# A nanobody against a recombinase catalytic domain

A phenylalanine near the C-terminus was the lone aromatic residue of the target site, at the end of a helical stretch rich in isoleucine. The target was a resolvase/invertase-type recombinase catalytic domain-containing protein from Erysipelotrichales, and the binder was a nanobody. Every structure and every effect on binding described here was computed rather than measured.

Target sequence: MKQQRAWIHCRVLAESSRNLLNYQEEVLSNLADDNNLKIVGVTKSISSGKNFNSFDMQKLITHIKRHDIDIILVTSRKRISIYDDLYEEFEMLCKMHDVLIISLKDIEDIISNIFSNC

Starting nanobody: QVQLVESGGGLAQAGGSLRLSCAASGRTFSIIIMAWFRQPPGKEREFVAAGIVYDGSTYYADSVKGRFTISRDNAKNTVYLQMNSLKPEDTAVYYCAALDFSKAGGNYRFQYWGQGTQVTVSS

Here is the predicted structure of the unmutated complex.
């Protein structure tokens, strides 16, 4: 069985929130380990989330296009972008290169939707 | 592109036990929930148990809590349902189902279903 290759992406808006980068990385690293994912890269960015111009986002995009990644792990979609339409552009790029974005917030929302209404 | 195959059904006496298995094959890396449903004779299909792949959380219908246990073997992409203290009302066709995160599309329905395995519990 081929082990899936995961990239961890972390982002906060400001230096005052730097400790949250470590929290995001820790949570996502534990998820990767628990699911036998090989962590092949980590990006930790202090940036606005309003565009993809940061060095870390460009690095991630480069690796997506090189087919070095199977899965991108984020705590929420807003780690990639605060704008829904820009997130959808990124998601389309990932789909074109067979990369799945796994957002913990999205998984939590799915679970809540399925089981809260039972 | 994902196939689910149930096994382990059969006849049991009340108070007895059975263990169901569901083997997933194909492109399974984006499966985030594996679940068991059942359809009793003449009734609608109902939820039994679910396991969340990424955090190991489990959920159970009230009617089976304490009696049934769902577990998963990540290496084999196999989920199990250990059914203890069986009752005649547990008689049903049991179905394995899987939710693929890549196909959710704002719709949180299970996309893959097995063909079912019959469980019959005699009094």
């Amino acid at each position: 069985m081929k082990q899936q290759r995961a990239w961890i992406h972390c982002r906060v808006l400001a230096e005052s929130s730097r400790n949250l980068l470590n929290y995001q990385e820790e949570v996502l690293s534990n998820l990767a380990d628990d699911n036998n994912l090989k962590i092949v890269g980590v990006t930790k960015s202090i940036s606005s989330g309003k565009n993809f111009n940061s060095f870390d986002m460009q690095k991630l995009i480069t690796h997506i296009k090189r087919h070095d990644i199977d899965i991108i792990l984020v705590t929420s979609r807003k780690r990639i972008s605060i704008y829904d339409d820009l997130y959808e552009e990124f998601e389309m790029l990932c789909k074109m290169h067979d990369v799945l974005i796994i957002s913990l917030k999205d998984i939590e929302d799915i679970i809540s939707n399925i089981f809260s209404n039972c | 592109q994902v196939q689910l195959v149930e096994s382990g059904g059969g006849l049991a006496q009340a108070g007895g036990s059975l263990r169901l298995s569901c083997a997933a094959s194909g492109r399974t890396f984006s499966i985030i929930i594996m679940a068991w449903f059942r359809q009793p004779p003449g009734k609608e299909r109902e939820f039994v148990a679910a396991g969340i792949v990424y955090d190991g959380s489990t959920y159970y219908a009230d009617s089976v809590k304490g009696r049934f246990t769902i577990s998963r073997d990540n290496a084999k992409n196999t989920v199990y349902l250990q059914m203890n203290s069986l009752k005649p009302e547990d008689t049903a066709v049991y179905y394995c189902a899987a939710l693929d995160f890549s196909k959710a599309g704002g719709n949180y329905r299970f996309q893959y279903w097995g063909q079912g395995t019959q469980v019959t519990v005699s009094s």

Numbering runs sequentially along each chain and follows no antibody scheme. At the start, the binder's Phe47, Ala50 and Tyr59 surrounded target Phe115, while its Phe29, Tyr54 and Phe101 lay against a neighboring helix and strand. A script chose the replacements, all in the binder, and each design was compared with the incumbent, the best design so far.

## Ala50Leu, Val53Ser and Tyr59Leu

There was reason to expect that Ala50Leu, Val53Ser and Tyr59Leu would make binding much weaker. No reliable pose emerged for this CDR2 variant. Ala50 and Tyr59 had both rested on target Phe115, whereas Val53 only grazed target Asn35. Enlarging one neighbor of the phenylalanine while shrinking another may have spoiled the fit.

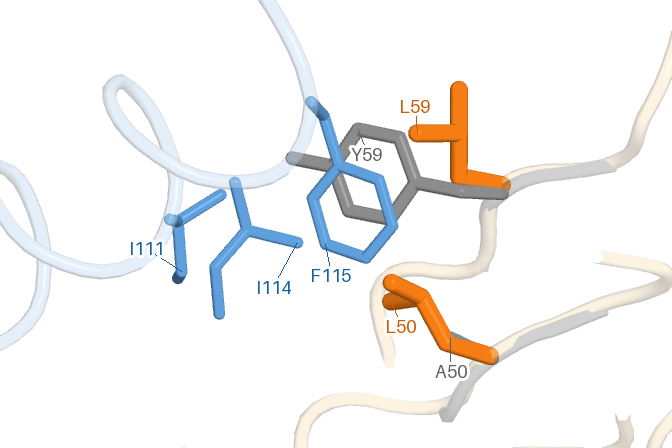
Tyr59Leu and Ala50Leu, laid onto the earlier pose beside target Ile111, Ile114 and Phe115, with old side chains gray, new ones orange and target residues blue. Dashes in these pictures mark polar contacts in a single prediction; only those that persist from model to model count as bonds in the text.

## Ser30Asp, Tyr54Leu and Tyr59Asn

With Ser30Asp, Tyr54Leu and Tyr59Asn, engagement was predicted to be severely impaired. Again the binder could not be placed with confidence. Ser30 had been marginal, but Tyr54 had covered target Leu31 and Asn35, and Tyr59 target Ile111 and Phe115. Losing both broad rings was a plausible cause.

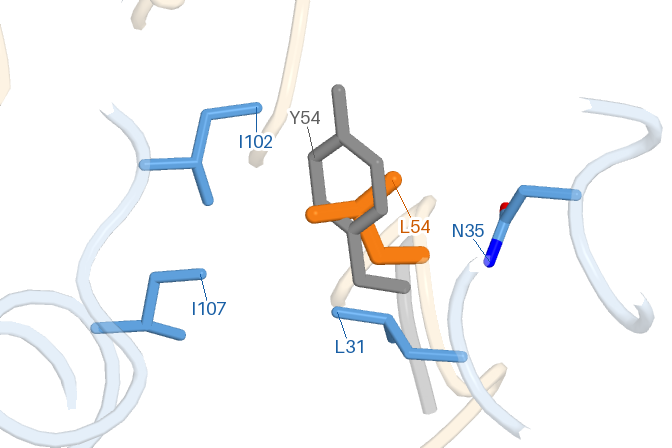
Tyr54Leu near target Leu31, Asn35, Ile102 and Ile107.

## Asp55Arg and Phe101Tyr

Asp55Arg and Phe101Tyr were evaluated together, and the predicted effect on binding was favorable. In CDR2, Asp55 had lacked a steady partner, whereas arginine formed a salt bridge with target Glu108. In CDR3, Tyr101 kept the phenylalanine's packing on target Leu100, Ile102, Asp106, Ile107 and Ile110, and added hydrogen bonds to target Asp106 and the Ser103 backbone. Either replacement could have helped, and both entered the incumbent.

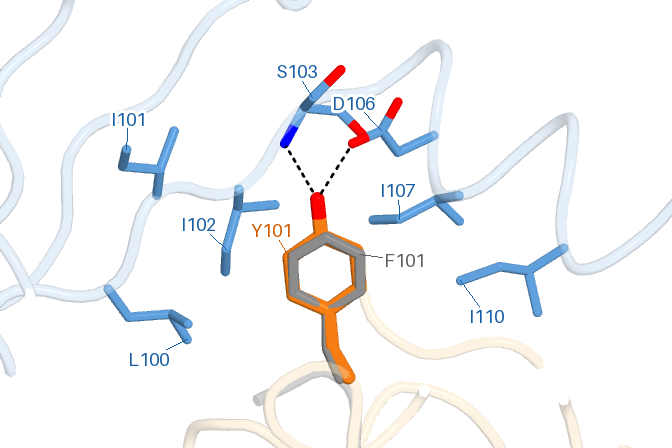
Phe101Tyr among target Leu100, Ile102, Ser103, Asp106, Ile107 and Ile110.

## Tyr54Phe, Tyr101Gln and Ser102Leu

Tyr54Phe, Tyr101Gln and Ser102Leu were expected to make binding weaker. Phe54 retained the tyrosine's packing, although a backbone hydrogen bond to target Asn35 disappeared. Gln101 bonded to the backbone of target Ile101 but gave up the ring's hydrophobic contacts and its earlier hydrogen bonds. Leu102 gained packing on target Leu100, apparently too little to compensate.

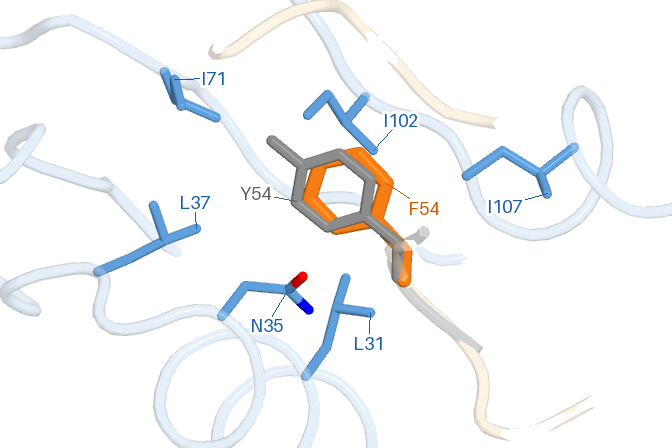
Tyr54Phe beside target Leu31, Asn35, Ile102 and Ile107.

## Ile33Leu, Ile52Val and Val53Arg

If the binder took on Ile33Leu, Ile52Val and Val53Arg, its predicted engagement stayed about the same. Leu33 in CDR1 settled against target Ile111, Val52 kept its contact there, and Arg53 merely brushed target Asn35, as valine had. Binder Tyr54 and Tyr101 each lost a hydrogen bond, perhaps offsetting the new packing. The incumbent stood.

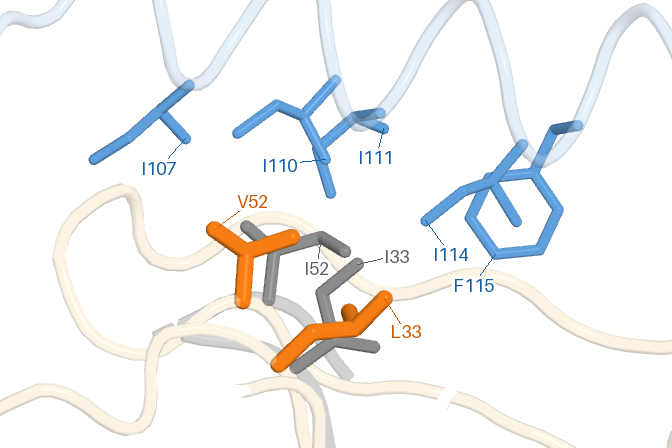
Ile33Leu and Ile52Val facing target Ile107, Ile110, Ile111, Ile114 and Phe115.

## Tyr59Leu, Tyr101Phe and Tyr108Met

For Tyr59Leu, Tyr101Phe and Tyr108Met, the computed verdict on binding was unfavorable. Leu59 held target Phe115 but no longer reached Ile111. Phe101, lacking the hydroxyl, lost its hydrogen bonds to the target. Met108 in CDR3 kept target Ile110 but released Asn113 and Ile114. Each tyrosine had thus made contacts that its replacement could not reproduce.

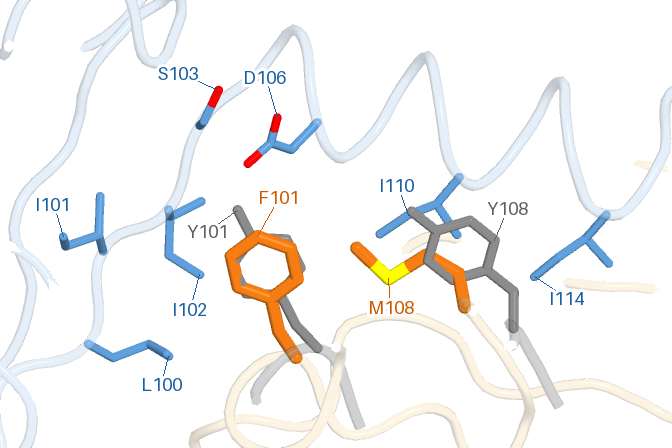
Tyr101Phe and Tyr108Met near target Ser103, Asp106, Ile110 and Ile114.

## Ile32Phe, Leu99Gln and Ser102Ala

There were grounds to expect weaker binding from Ile32Phe, Leu99Gln and Ser102Ala. In CDR1, Ile32 had packed on target Ile107 and Ile110, but phenylalanine kept only the latter. The two CDR3 positions had little contact before or after, and binder Tyr108 slipped off target Ile114. Coverage of the isoleucine-rich helix seemed to have thinned.

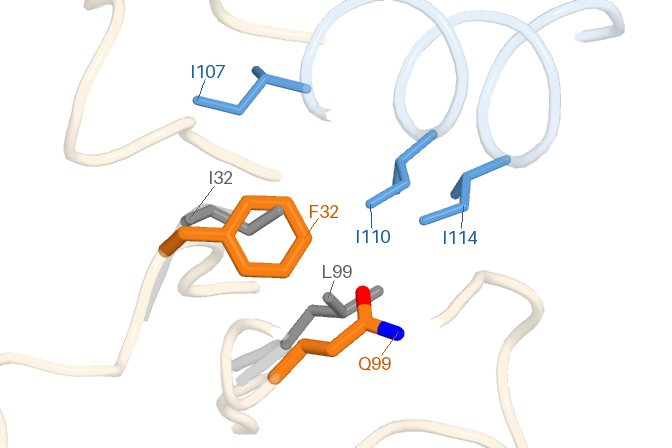
Ile32Phe and Leu99Gln opposite target Ile107, Ile110 and Ile114.

## Phe29Val, Ser30Asn and Ala104Gly

With Phe29Val, Ser30Asn and Ala104Gly, engagement looked likely to be greatly impaired. No dependable complex was obtained. Only Phe29 in CDR1 had been making substantial contact, with target Gln4 and Leu100. Valine's short reach was therefore the leading suspect, although glycine could also have loosened CDR3.

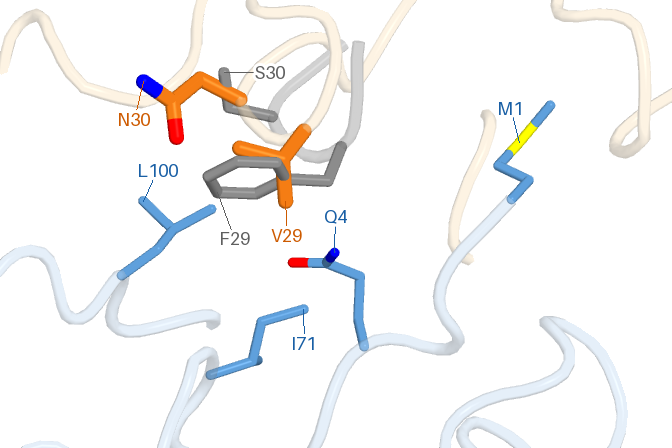
Phe29Val and Ser30Asn near target Met1, Gln4, Ile71 and Leu100.

## Phe29Leu, Tyr54Arg and Tyr59Ile

Phe29Leu, Tyr54Arg and Tyr59Ile were assessed together, and the prediction for binding was strongly unfavorable. The pose was too uncertain to interpret. Aromatic rings had been removed from across the interface, and the incumbent's Tyr54 had lain against target Leu31, Ile102 and Ile107, presumably poor company for a charged arginine.

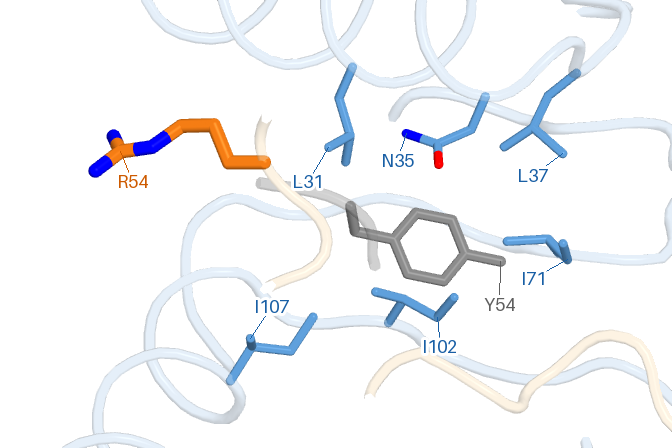
Tyr54Arg, laid onto the earlier pose beside target Leu31, Asn35, Ile102 and Ile107.

## Ile33Leu and Arg55Glu

Ile33Leu and Arg55Glu could be expected to make binding weaker. Leucine packed on target Ile111 and Phe115, improving on isoleucine's glancing contacts. Glu55, however, lost the salt bridge to target Glu108 and found no other partner. Putting a like charge near that carboxylate was the likelier liability.

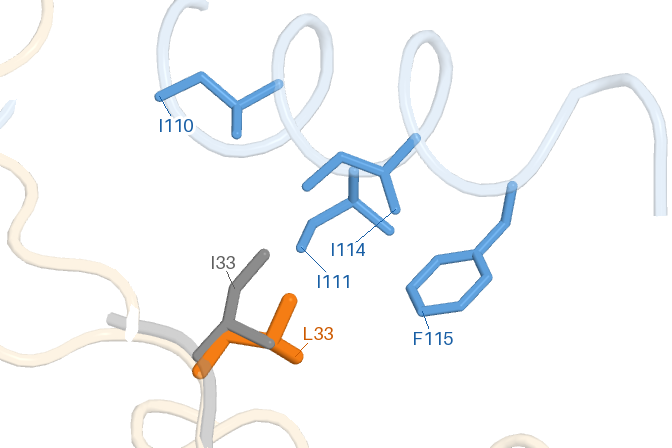
Ile33Leu beside target Ile110, Ile111, Ile114 and Phe115.

## Ile32Phe and Leu99Gln

Once the binder took on Ile32Phe and Leu99Gln, its modelled engagement was impaired. Phe32 touched target Ile107 and Ile110 just as isoleucine had, and Gln99 remained peripheral, so the contacts did not explain the decline. Evidently the pair could be unfavorable without the Ser102Ala that had accompanied it earlier.

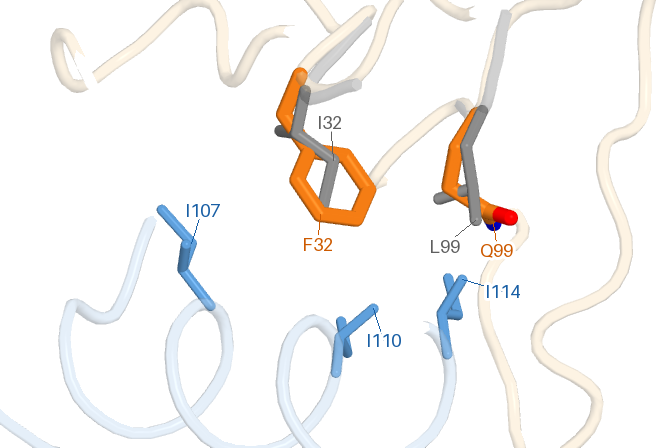
Ile32Phe and Leu99Gln with target Ile107, Ile110 and Ile114.

## Ile32Phe, Leu99Gln and Gln111His

For Ile32Phe, Leu99Gln and Gln111His, the predicted effect on binding was strongly favorable. Phe32 now sat among target Leu31, Asn35, Ile102 and Ile107, and Gln99 packed on target Ile110. The backbones of binder Phe29 and Ile31 hydrogen-bonded to target Asn35, which gave up its bond to Tyr54, while the Phe29 ring moved from target Leu100 to Ile71.

Only Gln111His distinguished this design from the preceding one, so it made the difference in this background. Yet neither residue at that CDR3 position steadily touched the target. An indirect effect on how the loops sat was possible, but the contacts left the mechanism open. All three replacements entered the incumbent.

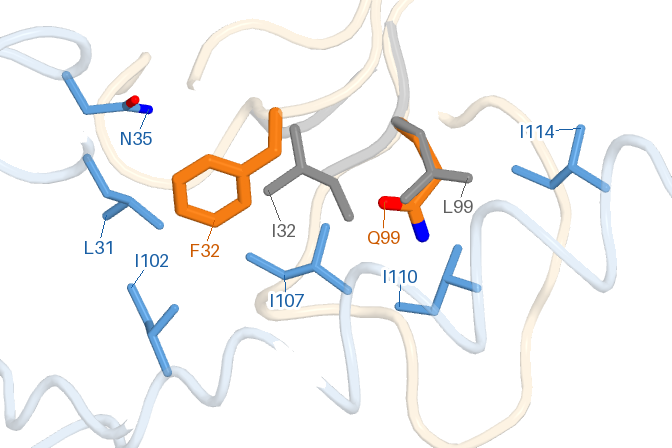
Ile32Phe and Leu99Gln near target Leu31, Asn35, Ile102, Ile107 and Ile110, with the old binder laid onto the new pose.

## Phe29Met, Phe32Gly and Tyr101Phe

There was reason to expect far weaker binding from Phe29Met, Phe32Gly and Tyr101Phe. The pose shifted. Gly32 had no side chain to fill the hydrophobic patch, and binder residues 29 and 31 lost their backbone bonds to target Asn35. Phe101 kept only target Ile107 and Ile110, shedding the tyrosine's hydrogen bonds to the strand backbone. These losses could not be ranked individually.

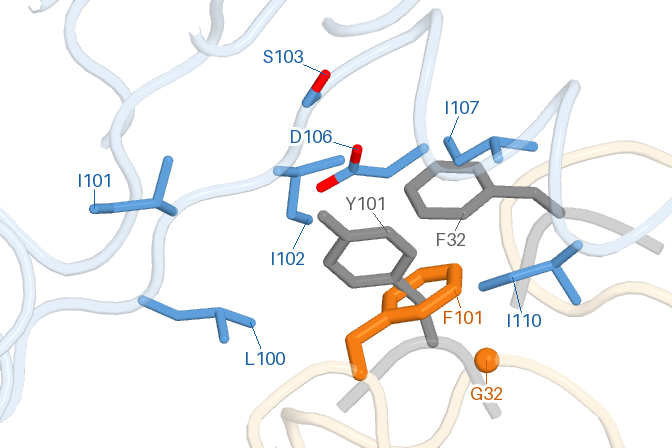
Tyr101Phe and Phe32Gly near target Ile101, Ile102, Ser103, Ile107 and Ile110.

## Ile33Trp, Ala50Val and Tyr108Asn

With Ile33Trp, Ala50Val and Tyr108Asn, engagement was expected to be badly impaired. No credible pose remained. Ile33 and Ala50 had fitted against target Ile111 and Phe115, respectively, so larger residues may have crowded that helix. Asparagine also removed the ring that had covered target Ile110 and Asn113.

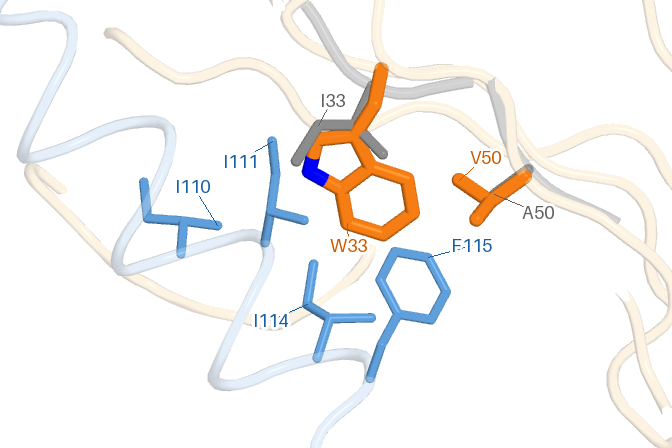
Ile33Trp and Ala50Val, laid onto the earlier pose beside target Ile110, Ile111, Ile114 and Phe115.

## Ile33Leu, Val53Arg and Asn107Asp

Ile33Leu, Val53Arg and Asn107Asp were evaluated together, and the computed call on binding was favorable. Leu33 added target Phe115 to its contact with Ile111. Arg53 packed on target Asn35 and hydrogen-bonded to the Asp34 backbone, beyond valine's reach. Position 107 in CDR3 stayed clear of the target, but nearby binder Arg109 picked up target Asn113 and Ile114 as other CDR3 contacts receded.

Leu33 and Arg53 had earlier been part of a neutral design, so their value may have depended on the rearranged CDR1 or on their companion replacements. All three passed into the incumbent.

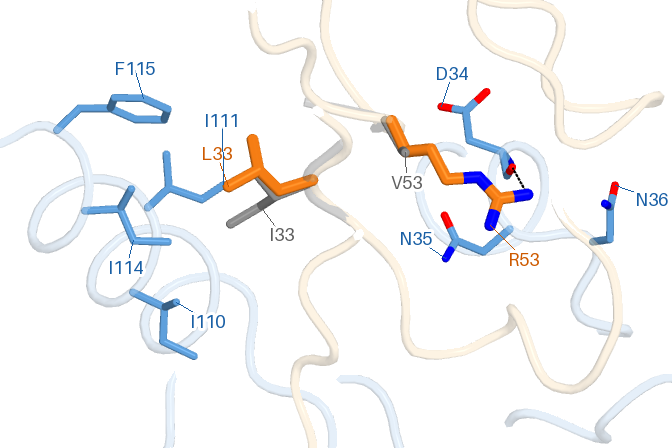
Ile33Leu and Val53Arg with target Asp34, Asn35, Ile111 and Phe115.

## Gly26Tyr, Arg27Asp and Gln99Val

Gly26Tyr, Arg27Asp and Gln99Val were predicted to make binding much weaker. Locally little changed: CDR1 positions 26 and 27 still met target Met1, and position 99 stayed marginal. However, binder Phe29 left target Gln4, and both it and Ile31 lost their backbone bonds to target Asn35. Replacing a flexible glycine or reversing the adjacent charge may have reshaped the loop.

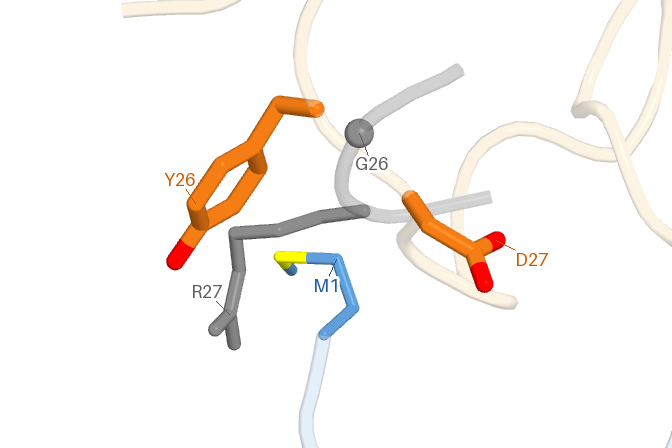
Arg27Asp and Gly26Tyr beside target Met1.

## Thr28Asn, Tyr54Ile and Tyr59Leu

If the binder took on Thr28Asn, Tyr54Ile and Tyr59Leu, its predicted engagement fell sharply. The pose moved, and Asn28 lost threonine's faint contact. Ile54 gave up target Leu104 and the hydrogen bond to target Glu108, while Leu59 traded target Ile111 and Phe115 for Ile114. Target Asn35 bonded to the Ile54 backbone instead of CDR1. The tyrosines may therefore have helped hold the whole binder in register.

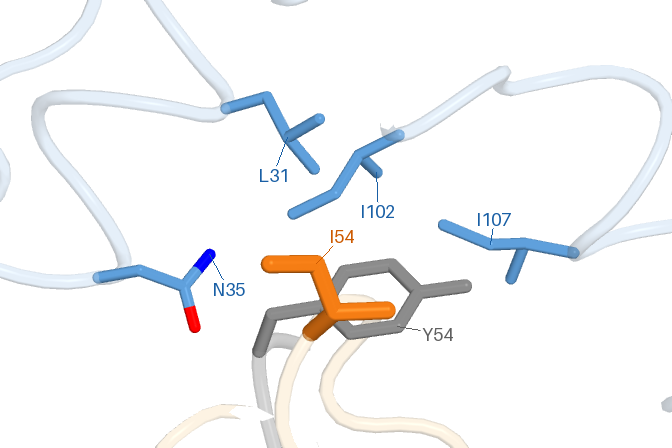
Tyr54Ile near target Leu31, Asn35, Ile102 and Ile107, with the old binder laid onto the new pose.

## The final design

The best design carried Ile32Phe, Ile33Leu, Val53Arg, Asp55Arg, Leu99Gln, Phe101Tyr, Asn107Asp and Gln111His. Its predicted binding was far better than that of the starting nanobody, and its interface was modelled with confidence.

Final sequence: QVQLVESGGGLAQAGGSLRLSCAASGRTFSIFLMAWFRQPPGKEREFVAAGIRYRGSTYYADSVKGRFTISRDNAKNTVYLQMNSLKPEDTAVYYCAAQDYSKAGGDYRFHYWGQGTQVTVSS

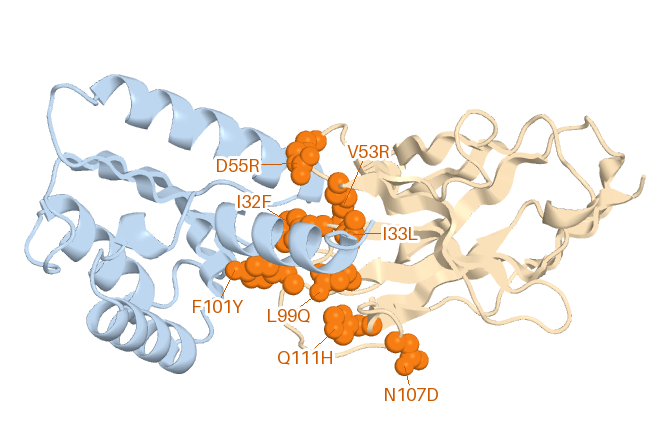
The whole final complex, with the target pale blue, the binder pale orange and side chains that differ from the start shown as orange spheres.

## What this target wants from a binder

The predictions favored aromatic coverage of the hydrophobic surface, with hydrogen bonds along its edges. Binder Phe32 occupied the patch at target Leu31, Ile102 and Ile107, beside Phe29 on target Gln4 and Ile71. Tyrosine suited binder positions 54 and 101, combining packing with bonds to target Glu108 and the strand backbone, respectively. Around target Ile111 and Phe115, the preferred arrangement was binder Phe47 and Tyr59, aliphatic Leu33 and Ile52, and a small Ala50.

At the rim, the predictions favored binder Arg55 opposite target Glu108, Arg53 and framework Asn74 at target Asp34, Arg109 at target Asn113, and a CDR1 backbone bonded to target Asn35. Phe32 and Gln99 were favored only alongside the binder's His111, which made no steady contact itself.

Designs fared worse in the predictions when they replaced the aromatics at binder positions 29, 54 or 59, gave up Tyr101, enlarged Ala50, returned an acid to position 55 or disturbed the start of CDR1. Because replacements came in groups, these preferences applied more firmly to combinations than to single residues.